Q: A loop arginine on this target, a TGS domain-containing protein from Gemmatimonadota, meets both chains of an antibody Fv. What are the sequences?

Target: MSEAVRIYINGKPLDVEPTATALEAVAVWDETQADAIRSGERMITDSRGIQTANDTVVHNGAIFRIVRARQTAGDDSDYDSL

Starting Fv: VH: QVQLQESGPGLVKPSETLSLTCTVSGGSVSDSLPLWGWIRQPPGKGLEWIGSILYDGVTYYNPSLKSRVTISVDTSKNQFSLKMNSMTAADTAVYYCARLNDLYDPDDDYYRYQGFDYWGQGTLVTVSS VL: QSALTQPPSVSGAPGQRVAISCTGSSANIGAGYAVHWYQQLPRTAPKLLIYGNSNRPSGVPDRFSGSQSGTSASLVITGLQPEDEADYFCQSYDRSLNADVFGTGTKVTVL

A: That is target R48, met by VH Y113 and VL Y33, Y93 and D100, numbering sequentially along each chain. CDR-H2 covers target Y8, while CDR-H3 reaches target R42 and R65 to R70. All structures and outcomes here come from computer prediction, not experiment.

Q: How does the starting design, our initial reference, respond to VH V58->L, VL Y33->F and VL Y93->L?

A: It comes out behind in the prediction. VH L58 gives up valine's contact with target Y8, and VL F33 lacks the hydroxyl that bonded to target D46. VL L93 touches target R48 and I50, but the pose shifts, costing VH D56 its bonds to target R6 and Y8.

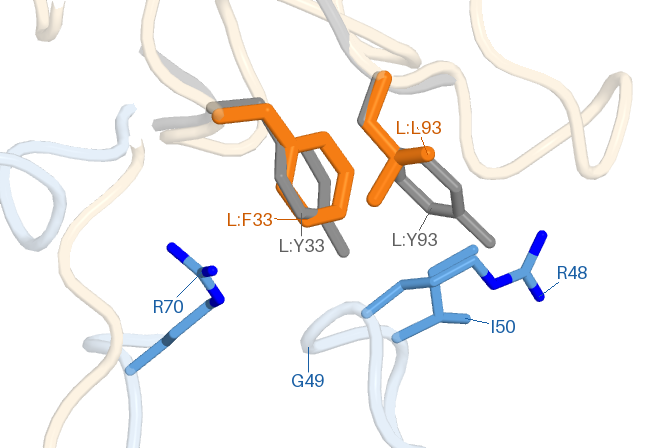
VL Y33->F and Y93->L near target R48, I50 and R70, with the old binder overlaid on the new pose: old side chains gray, new orange, target blue. Each close-up shows one of several predicted models, with close polar atoms joined by dashes; the text counts only contacts that most of the models share.

Q: What about VH V58->F with VL Y93->H?

A: Predicted binding is greatly improved, making this the reference. In CDR-H2, VH F58 extends beyond target Y8 to N60 and G61, plausibly because a ring covers more surface. VL H93 stays against target R48. The pose shifts, and VH D109 gains a backbone hydrogen bond with target R68.

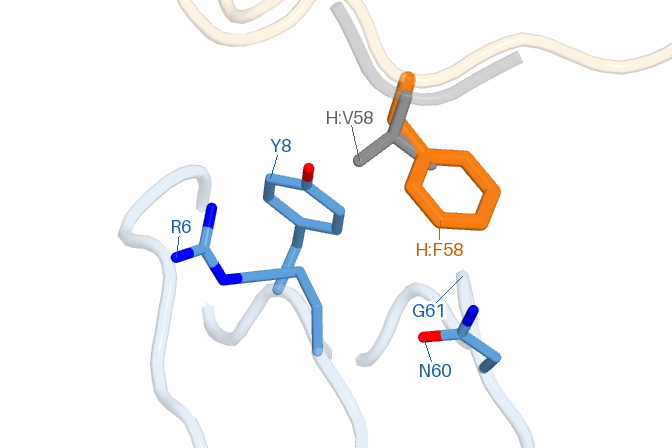
VH V58->F with target R6, Y8, N60 and G61.

Q: And VH D102->K with VL H36->Y?

A: This design falls far behind, with no reliable predicted pose. VH D102 in CDR-H3 pairs with target R65, which might repel a lysine. VL H36 has no steady contact to lose.

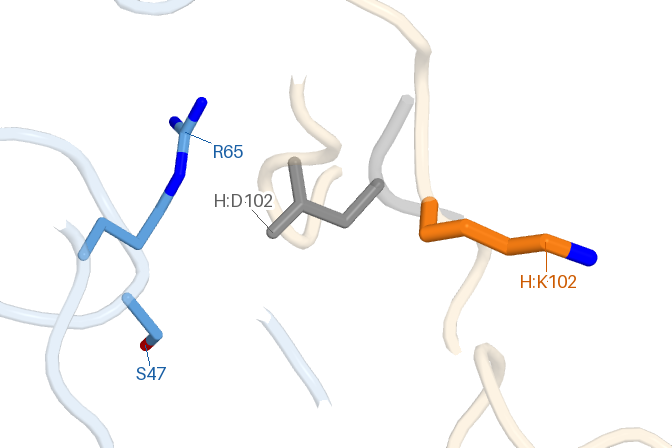
VH D102->K with target S47 and R65.

Q: What follows from VH L33->G, VH Y111->D and VL A34->E?

A: They are predicted to destabilize the complex severely, leaving its arrangement uncertain. VH Y111 lies against target N10, R65 and V67, a surface aspartate probably cannot cover. VH L33 only grazes the target, and VL A34 makes no lasting contact.

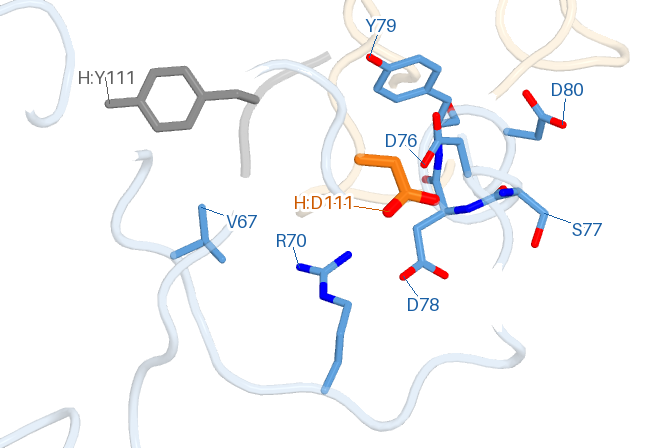
VH Y111->D overlaid on the earlier pose, near target V67, R70 and Y79.

Q: How about VH Y110->R and VL Y33->W?

A: A much weaker binder is expected, and no dependable pose emerges. VH Y110 rests on target V67 and R70, where another positive charge may be unwelcome. Tryptophan could crowd the spot where VL Y33 meets target D46, R48 and I50.

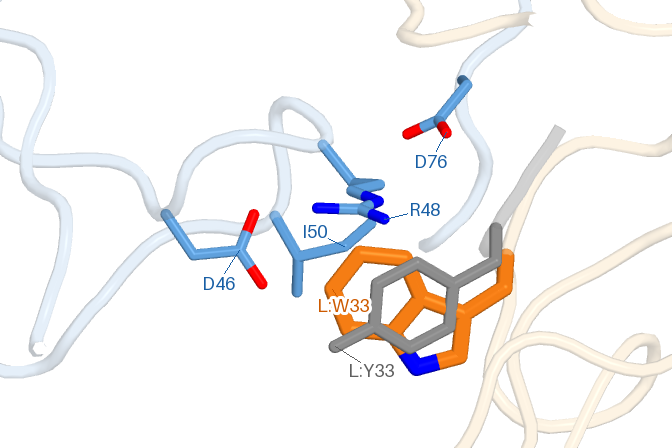
VL Y33->W overlaid on the earlier pose, near target D46, R48 and I50.

Q: What do VH P106->S, D109->E and Y111->F do in CDR-H3?

A: The modelled interaction gets stronger, and this becomes the reference. VH E109 keeps the salt bridge to target R42 and the backbone pairing with R68. VH F111 still covers target N10, R65 and V67, losing the hydrogen bond to N10. Neither residue at VH 106 holds the target, so the contacts leave the gain unexplained.

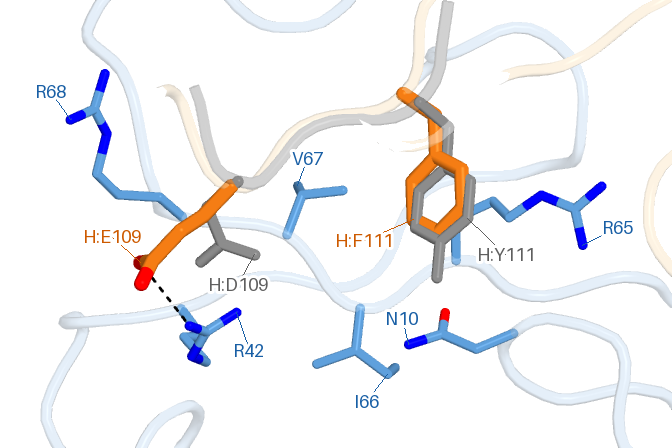
VH Y111->F and D109->E with target N10, R42, R65, V67 and R68.

Q: What of VH D105->R, VH E109->H and VL Y51->F?

A: Predicted binding is sharply reduced, with no trustworthy placement. Of the replaced residues, only VH E109 steadily engages the target. Histidine lacks its negative charge for target R42, a likely contributor.

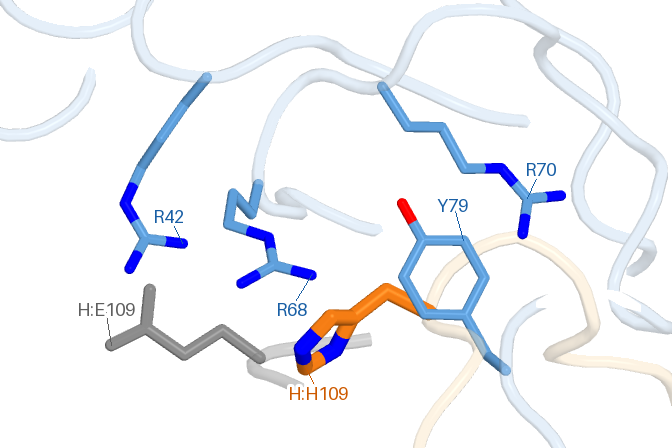
VH E109->H overlaid on the earlier pose, near target R42, R68 and R70.

Q: And VH F58->K with VH Y110->I?

A: The prediction puts it far behind and cannot settle on a pose. Both mutations remove interface rings: VH F58 covers target Y8, N60 and G61, and VH Y110 covers target M43, V67 and R70. Either loss could matter.

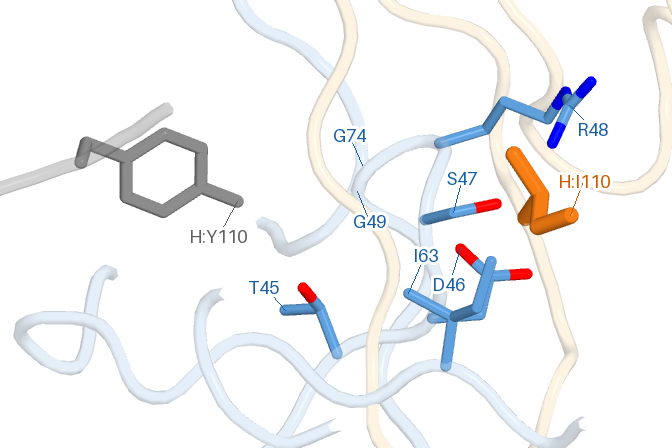
VH Y110->I overlaid on the earlier pose, near target T45, R48 and G49.

Q: How do VH L35->G and VL G32->N fare?

A: The modelled interaction gets much weaker, its geometry unresolved. These CDR1 residues merely brush target R48 and I50, respectively, so contacts explain little. Adding or removing glycine may alter loop shape.

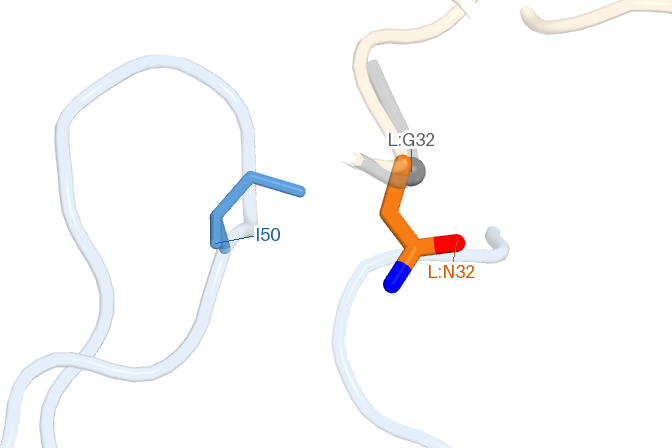
VL G32->N overlaid on the earlier pose, beside target I50.

Q: What happens with VH Y55->S, D102->E and D105->Q?

A: Predicted binding drops steeply, without a convincing pose. VH Y55 skims target G11 and P13, and VH D105 has no steady partner. Glutamate preserves the charge VH D102 offers target R65, so that charge alone does not secure the complex.

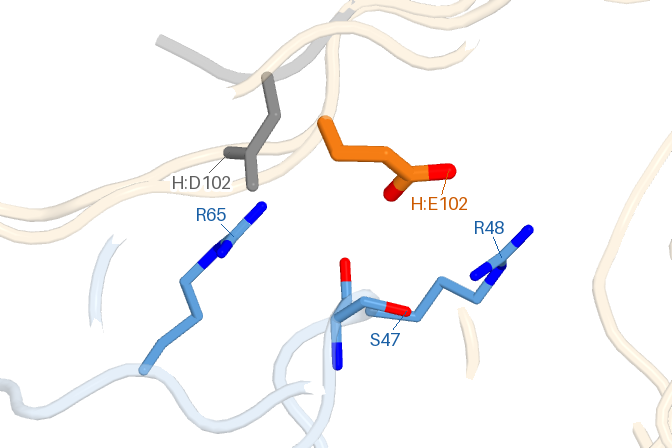
VH D102->E overlaid on the earlier pose, near target S47, R48 and R65.

Q: What about VH D102->V with VH R112->Y?

A: The pair is predicted to stabilize the complex and enters the reference. VH V102 forfeits the salt bridge to target R65, which thus appears dispensable here. VH Y112 reaches target Y79, where arginine had no stable contact. VH E109 also gains a salt bridge to target R68, and VH Y113 a hydrogen bond to the target G49 backbone. Neither mutation can take sole credit.

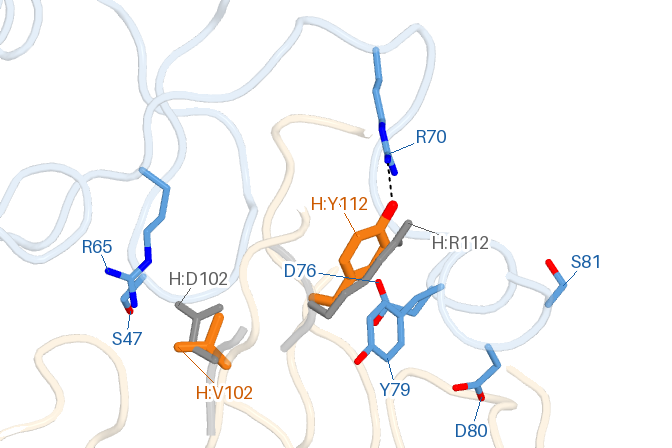
VH R112->Y and D102->V with target R65, R70, Y79 and D80.

Q: And VH Y60->N with VL Y33->L?

A: This is expected to be a far weaker binder, with its placement in doubt. VH Y60 bonds to the target G61 backbone and leans on I63, probably beyond asparagine's reach. Leucine cannot reproduce the VL Y33 hydrogen bond to target D46.

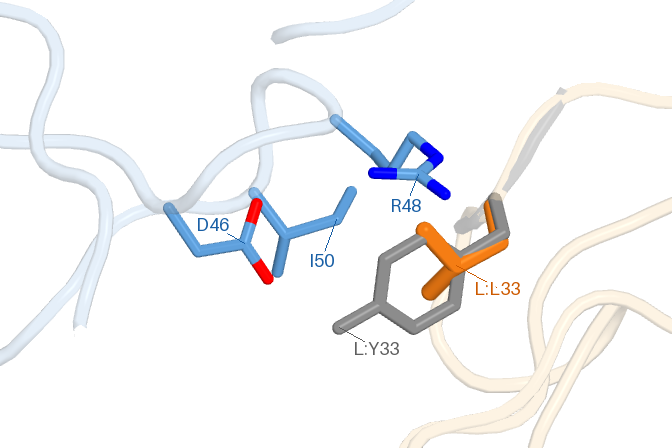
VL Y33->L overlaid on the earlier pose, near target D46, R48 and I50.

Q: How do VH Y113->R and VL Y33->G compare?

A: They come out far behind, lacking a credible predicted pose. Both tyrosines flank target R48, with VH Y113 lying along target S47 to G49. Arginine there may repel R48, while glycine offers no side chain.

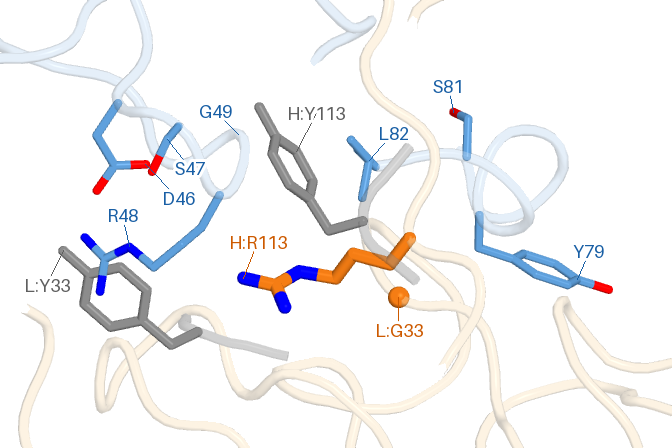
VH Y113->R and VL Y33->G with target D46, S47, R48 and G49.

Q: What about VH L54->I and VH F58->L?

A: Predicted binding is greatly reduced. Both still touch target Y8, but VH L58 misses target R6 and N60, which the ring reaches, and VH Y113 loses its bond to target G49. The lost coverage fits a preference for phenylalanine, though VH I54 may contribute.

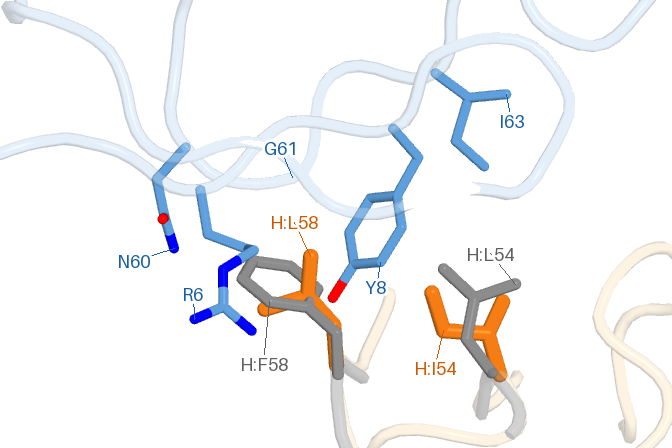
VH F58->L and L54->I with target R6, Y8, N60 and G61.

Q: And VH Q114->W with VL Y33->V?

A: Predicted binding is essentially unchanged, so the reference stays. VH 114 makes no steady contact either way. VL V33 keeps target R48 and I50 but loses D46, which forms a salt bridge with VL R95 instead. VL H93 also bonds to target R48. These gains may compensate, suggesting the tyrosine is replaceable.

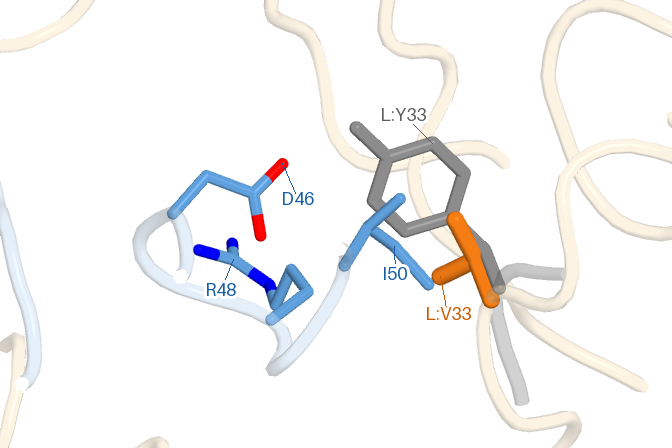
VL Y33->V with target D46, R48 and I50.

Q: What do VH Y55->W and VH D108->M change?

A: The design comes out about level in the prediction and is not carried forward. VH W55 trades a hydrogen bond to the target G11 backbone for packing against P13, perhaps an even exchange. VH 108 only grazes target R68 in either form.

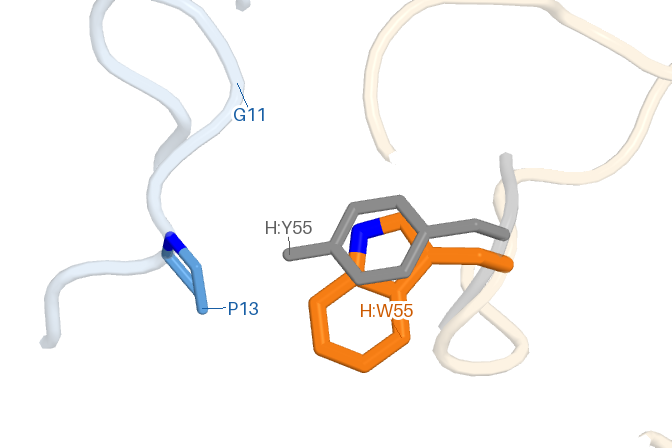
VH Y55->W with target G11 and P13.

Q: Which design is best overall?

A: The one carrying VH V58->F, D102->V, P106->S, D109->E, Y111->F and R112->Y, plus VL Y93->H. It is expected to be a much stronger binder than the start, with a confidently modelled interface.

Final Fv: VH: QVQLQESGPGLVKPSETLSLTCTVSGGSVSDSLPLWGWIRQPPGKGLEWIGSILYDGFTYYNPSLKSRVTISVDTSKNQFSLKMNSMTAADTAVYYCARLNVLYDSDDEYFYYQGFDYWGQGTLVTVSS VL: QSALTQPPSVSGAPGQRVAISCTGSSANIGAGYAVHWYQQLPRTAPKLLIYGNSNRPSGVPDRFSGSQSGTSASLVITGLQPEDEADYFCQSHDRSLNADVFGTGTKVTVL

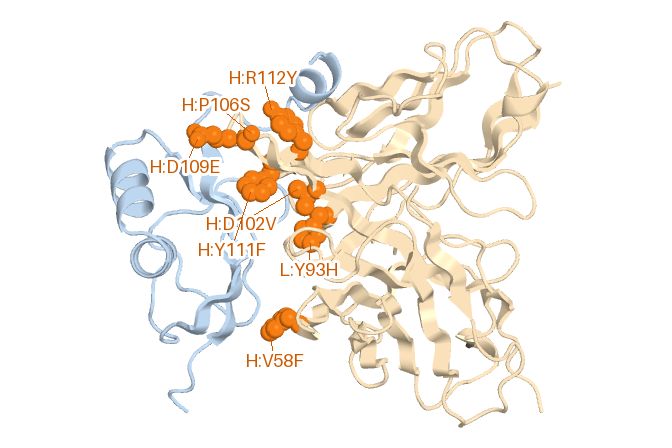
The whole final complex, target pale blue and binder pale orange, with side chains differing from the start as orange spheres.

Q: What does this target want from a binder?

A: The predictions favor aromatic coverage with well-placed acids. Around target Y8, G61 and I63, they favor VH F58 and Y60, supported by VH L54 and by VH D56 pairing with target R6. In CDR-H3, they favor an acid at VH 109 for target R42 and R68, then rings at VH 110 to 113 for target R70, V67, Y79 and the R48 loop. Target R48 also takes VL H93 and D100, with tyrosine or possibly valine at VL 33.

Designs that shrink the rings at VH 58, 60, 110, 111 or 113, or bring positive charges near the target's arginines, fare poorly in the predictions. Since mutations always come in groups, these preferences remain inferences.